Client: How does a binder grip a surface where acidic and basic side chains lie among hydrophobic ones?

Consultant: It has to cover the nonpolar patches without leaving charges buried and unpaired. Here that surface spans strands, helices and a loop of a Eubacteriales resolvase/invertase-type recombinase catalytic domain-containing protein. All structures and outcomes are model predictions, and experiments might disagree.

Client: The target sequence, possibly a single domain, is: MVVSGRINRVGFYARMNYTRRNYSQYLPIAEELLNKRFGEKNWDMKVFYEIASGVNPGREQFIRLKAEIESGKIDTVATIKATTIARDWQQFVGFMELCEKHSVPVICVDDSEDAQGQYDVIRQFRQEYFGEGGRA

The starting nanobody is: QVQLVESGGGLVQSGDSLRLSCTASGRSIVDLIMGWYRQAPGKRRELVADIRPSGRTNYADSVKGRFTISRDNTKDTVYLQMNSLKPEDTAVYYCNARDGFDDDGYWGKGTQVTVSS

Co-folded model of the target and the binder:
């Protein structure tokens, strides 16, 4: 795909449960993936890093990232893996719904847990067994 | 709030080296893009070098091979090593810290570098 003159604005979210000095090891890997996807000069990245529990809804950088997605400042989310986003089912689904609403794809550096794939399965399950929401 | 304090400027002769430092307070620089800009009299402020949280660097063509930017996140400090200085490097050098693709960020007050021939 050729993208002329437009910079993809990537928000990279990283969360650790405790002090890990090497979360930065994922940044070069993320940059390589972004280079493949968008081209070397067609993206820039803002880092949202915190030490917080994945079940805590008051995570400062997570809240900041959501606000920037809502205000249209983020074109793509990159993260380590699905559980980096949240270890709480409702928080994970809520985040993926927010990204979907704003047409913001979610890319994981660690192939073992594909956030978009997990969300797609959940969405299909809800449609098949509970129908579309919004019944009056 | 991020406050930036530059140091290391001065008067040197052509061919000399100088090392600038910029220390941040109020917020860790670990997730910030840190940069050095310069402004010579009568000219616009221009990027000299910046360094991403990943360690990836970018340099103006006029300084490539002569200047090196580096960061020490444990001291919240960014450095600019300036080798083989030329009279055209004379400028006020400003430190900058920003989140990313968004606008200005935070600026230091600048440090004068003067290179005599």

Consultant: Numbering runs sequentially along each chain, with no antibody scheme. Each design is compared with the template, the best one so far.

Client: What does G100M do? The binder's G100, in CDR3, only grazes target D44.

Consultant: It ranks far worse, and the complex cannot be placed reliably. The loop may need glycine's small size or backbone freedom.

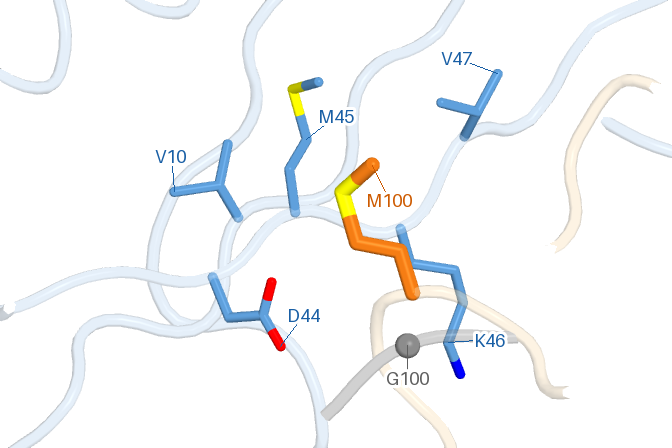
G100M laid onto the earlier pose near target D44, M45 and K46, with the old side chain gray, the new one orange and target residues blue. The close-ups each come from a single predicted structure, whose polar contacts are dashed; the text goes by what most predictions agree on, which may be fewer bonds.

Client: And P53F/D102F? P53 in CDR2 rests against target V47, while D102 in CDR3 forms a salt bridge with target K46 and sits near the like-charged E68.

Consultant: The pair is predicted to bind worse. Its binding geometry is uncertain, and either mutation could be responsible.

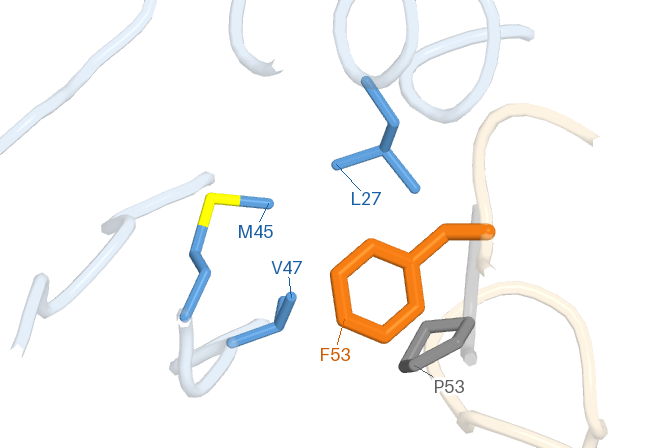
P53F with target L27, M45 and V47.

Client: What about P53T alone, at that V47 contact?

Consultant: That ranks much lower, with no dependable pose. Proline's ring may hold CDR2 in shape as well as supplying nonpolar contact.

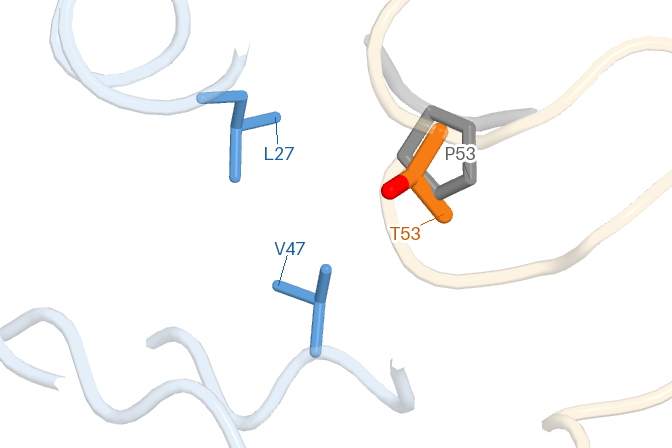
P53T laid onto the earlier pose, with target L27 and V47.

Client: How does D31I/P53F fare? D31, in CDR1, also lies against target V47.

Consultant: It is expected to be a weaker binder, and its placement is unclear. Losing proline is a plausible cause, but the two effects cannot be separated.

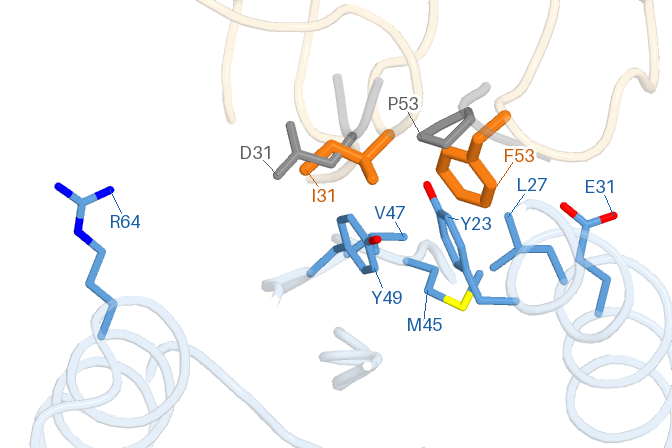
D31I/P53F with target Y23, L27, V47 and Y49.

Client: And D31E, lengthening the acid beside V47?

Consultant: It ranks about the same, so the template stays. E31 on the binder touches target Y49 as well as V47, but extra reach alone apparently adds little.

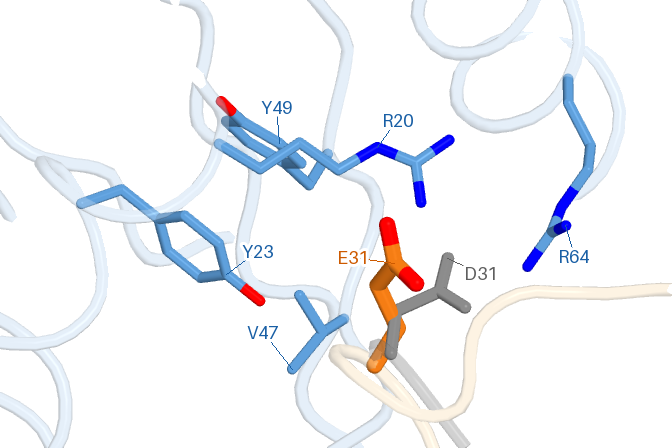
D31E with target Y23, V47 and Y49.

Client: What about V30I/D102E? V30 in CDR1 brushes target Y23, and D102 pairs with K46 near E68.

Consultant: This is predicted to bind better and becomes the template. I30 lies against Y23 and hydrogen-bonds to it through the backbone, while E102 has no lasting target contact. Closer packing or relief from E68's repulsion could explain the gain, so neither mutation gets sole credit.

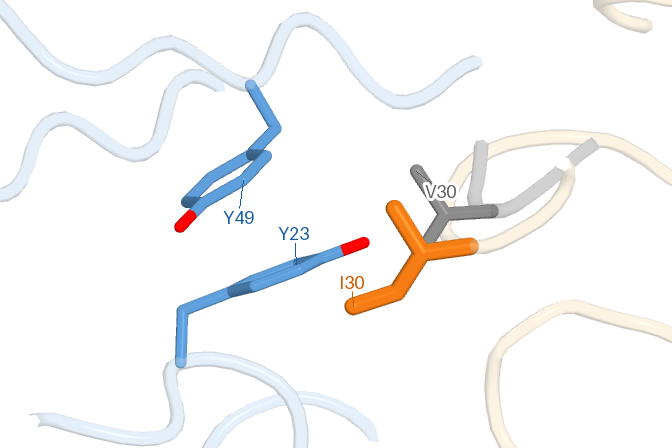
V30I with target Y23 and Y49.

Client: What happens with R56G? R56 in CDR2 makes a salt bridge with target E31.

Consultant: The mutation is computed to be strongly unfavorable, and no trustworthy pose emerges. Glycine removes the charge partner and may loosen the loop too.

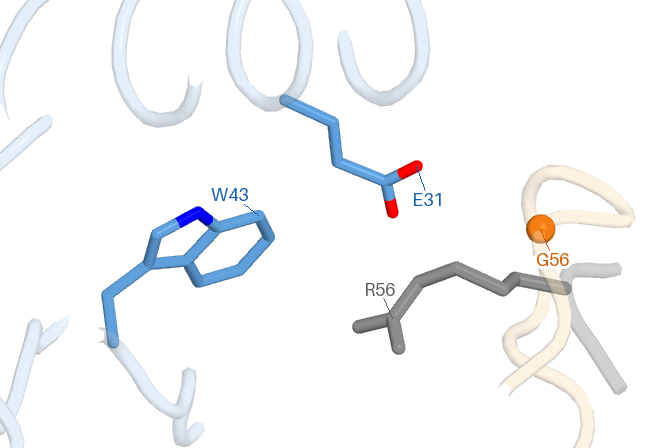
R56G with target E31 and W43.

Client: And R27Y? R27 in CDR1 sits near another positive charge, target R64.

Consultant: It ranks far lower, with an unresolved binding mode. Removing a repulsion would ordinarily help, so the contacts don't explain this.

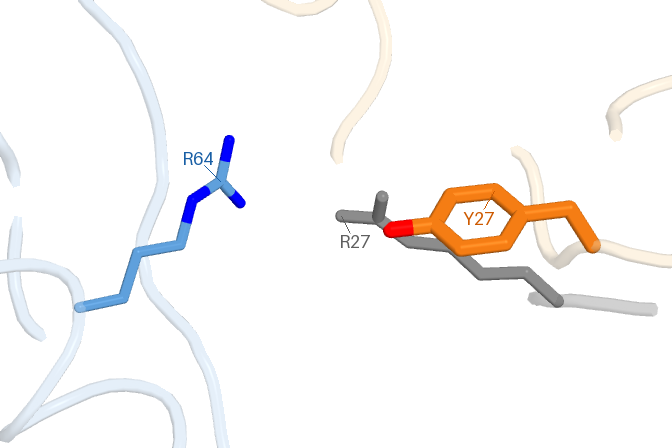
R27Y with target R64.

Client: What about R27K, keeping the charge at that spot near R64?

Consultant: It is predicted to bind worse. K27 makes no persistent target contact, although the binder's D31 gains a hydrogen bond to target Y23. Arginine seems to offer something beyond charge, perhaps support for the loop.

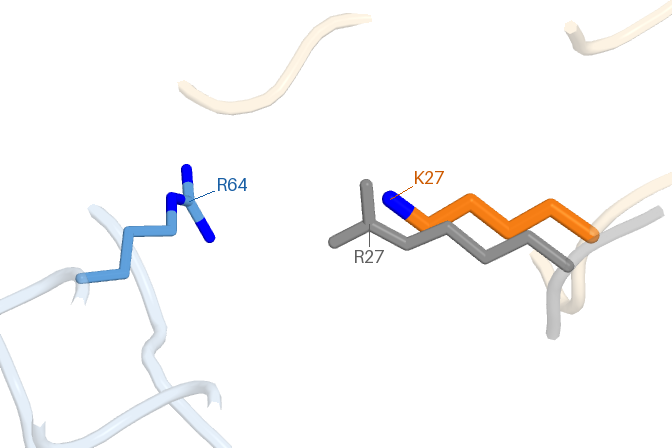
R27K with target R64.

Client: How about F101E? F101 in CDR3 nestles among target R9, V10, D44, M45, K46 and I74, with a backbone hydrogen bond to D44.

Consultant: Expect a much weaker binder, with no reliable pose. Despite the basic residues nearby, a carboxylate probably cannot replace a ring covering so much nonpolar surface.

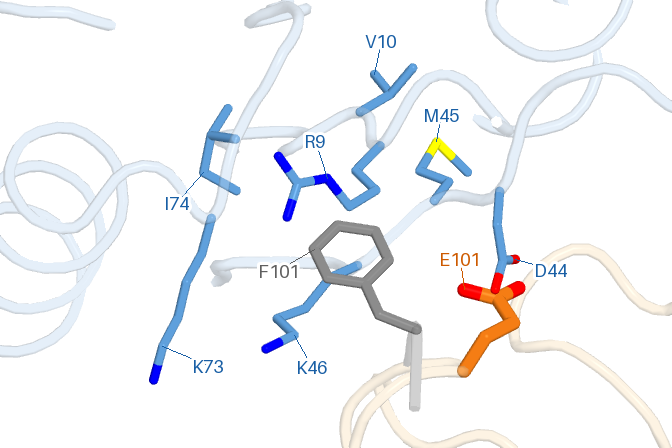
F101E laid onto the earlier pose, with target R9, V10, D44, M45, K46 and I74.

Client: And P53M, in place of the proline against V47?

Consultant: It ranks far worse, and its position on the target is uncertain. Methionine is nonpolar too, which suggests that proline's shape or rigidity is what matters.

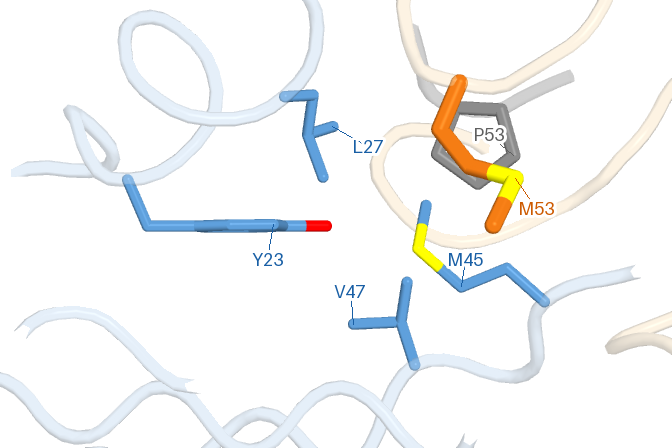
P53M with target L27, M45 and V47.

Client: What does D31T do at the V47 contact?

Consultant: It ranks higher and is carried into the template. T31 touches both target V47 and Y49. Glutamate reached them too, so the benefit probably comes from a compact, uncharged group beside these hydrophobic residues.

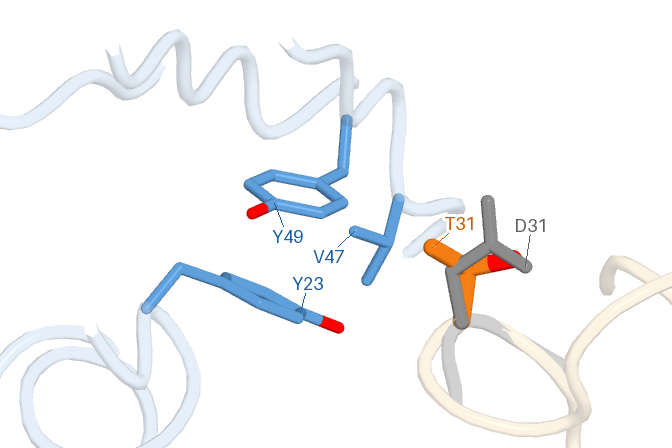
D31T with target Y23, V47 and Y49.

Client: Then T31Y, where threonine meets V47 and Y49?

Consultant: That is predicted to bind much worse. Y31 keeps those contacts and adds target L27, but I30 loses its backbone hydrogen bond to Y23. The bulky ring may push CDR1 out of position.

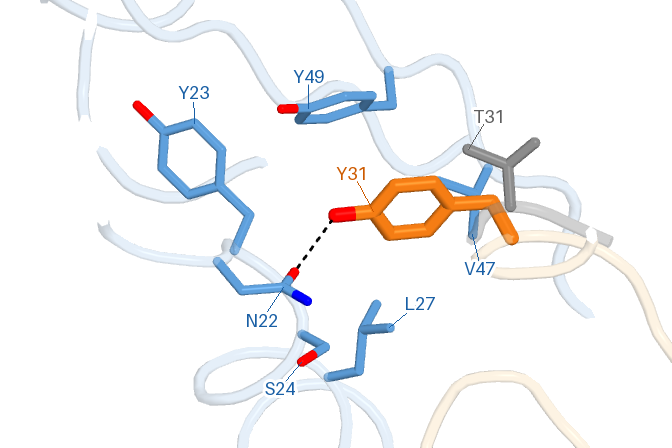
T31Y with target Y23, L27, V47 and Y49.

Client: And D99E? D99 in CDR3 leans on target K46 and forms a salt bridge with R64.

Consultant: This one is computed to be favorable, and the template now includes it. E99 has the same partners, so the extra methylene may simply let it reach R64 with less strain.

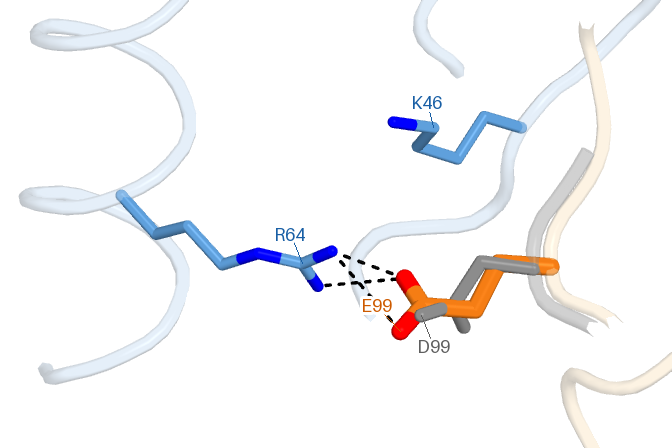
D99E with target K46 and R64.

Client: What about T31I, at the position touching V47 and Y49?

Consultant: It ranks lower, even though I31 adds contact with target Y23. Isoleucine may be a little too large, or threonine's hydroxyl may suit this spot.

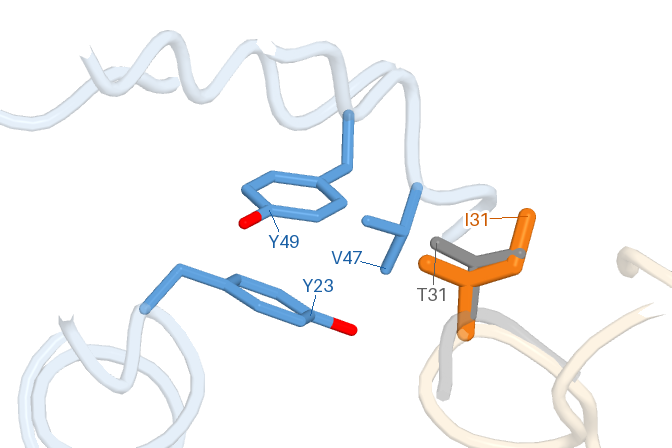
T31I with target Y23, V47 and Y49.

Client: How does E99N fare, replacing the acid that meets K46 and R64?

Consultant: The design is expected to be a weaker binder. N99 still touches K46 and hydrogen-bonds to the backbone of target V47, and T31 picks up Y23. However, the R64 salt bridge and F101's backbone bond to D44 disappear, which likely outweighs those gains.

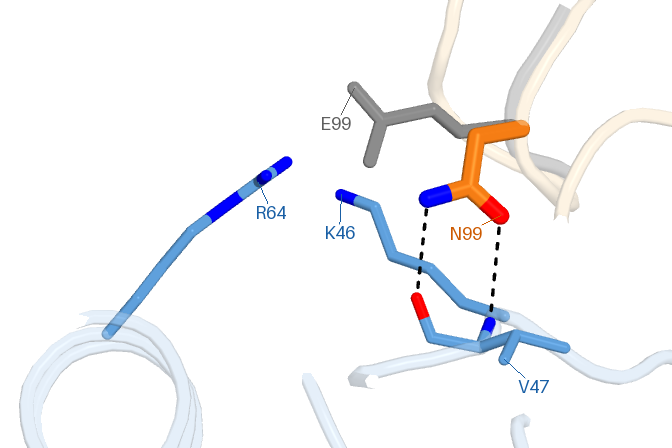
E99N with target K46, V47 and R64.

Client: And I30Y/T31M? In this template I30 touches target Y49 and bonds to Y23 through its backbone, while T31 contacts V47 and Y49.

Consultant: Together they rank far worse. The old contacts persist, while Y30 adds packing with target Y23, M31 reaches F48 and P53 gains contact with V47. The contacts don't explain the drop, though crowding by either larger residue is possible.

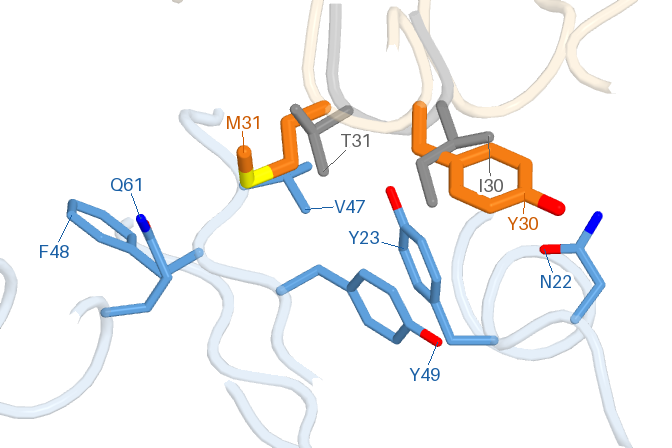
I30Y/T31M with target Y23, V47, F48 and Y49.

Client: What about E99Q/G100K? E99 engages target K46 and R64, and G100 skims D44, M45 and K46.

Consultant: The combination is computed to be unfavorable, and the pose moves. Q99 keeps K46 but loses the R64 salt bridge, while K100 still makes only glancing contact. The binder's R52 loses its salt bridge with target D44, I30 leaves Y49, and F101 leaves R9. E102 gains a backbone hydrogen bond to D44, but also sits near its like charge. Either mutation could drive the shift.

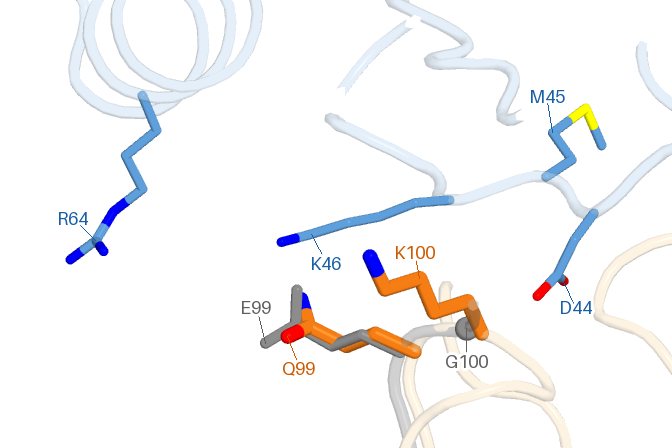
E99Q/G100K with target D44, M45, K46 and R64.

Client: Which design comes out best overall?

Consultant: The one carrying V30I/D31T/D99E/D102E, which ranks far better than the start and has a confidently predicted interface: QVQLVESGGGLVQSGDSLRLSCTASGRSIITLIMGWYRQAPGKRRELVADIRPSGRTNYADSVKGRFTISRDNTKDTVYLQMNSLKPEDTAVYYCNAREGFEDDGYWGKGTQVTVSS

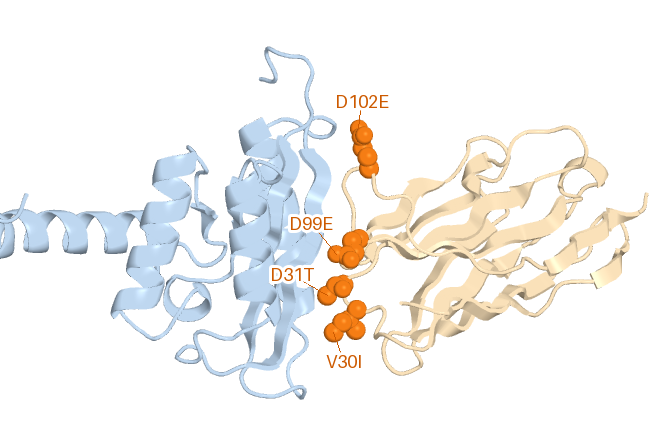
The final complex, with the target pale blue, the binder pale orange and side chains that differ from the start as orange spheres.

Client: So what does this target want from a binder?

Consultant: The predictions favor a hydrophobic anchor with well-matched charges around it. Binder F101 sits among target R9, V10, M45, K46 and I74, and its backbone bonds to D44. Position 99 does best with a long acid reaching target R64. In CDR2, R52 pairs with target D44 and R56 with target E31, while S54 hydrogen-bonds to E31 and touches L27 and P28, although R52 and S54 are never varied.

In CDR1, the predictions favor small, uncharged T31 against target V47 and Y49, beside I30 and its backbone bond to Y23, with I30 supported only together with E102. They also favor keeping R27, P53 and G100, whose value isn't evident from their contacts. Avoid bulk at 31, an acid at 101 and loss of charge at 56 or 99, and don't assume that more contacts mean better predicted binding.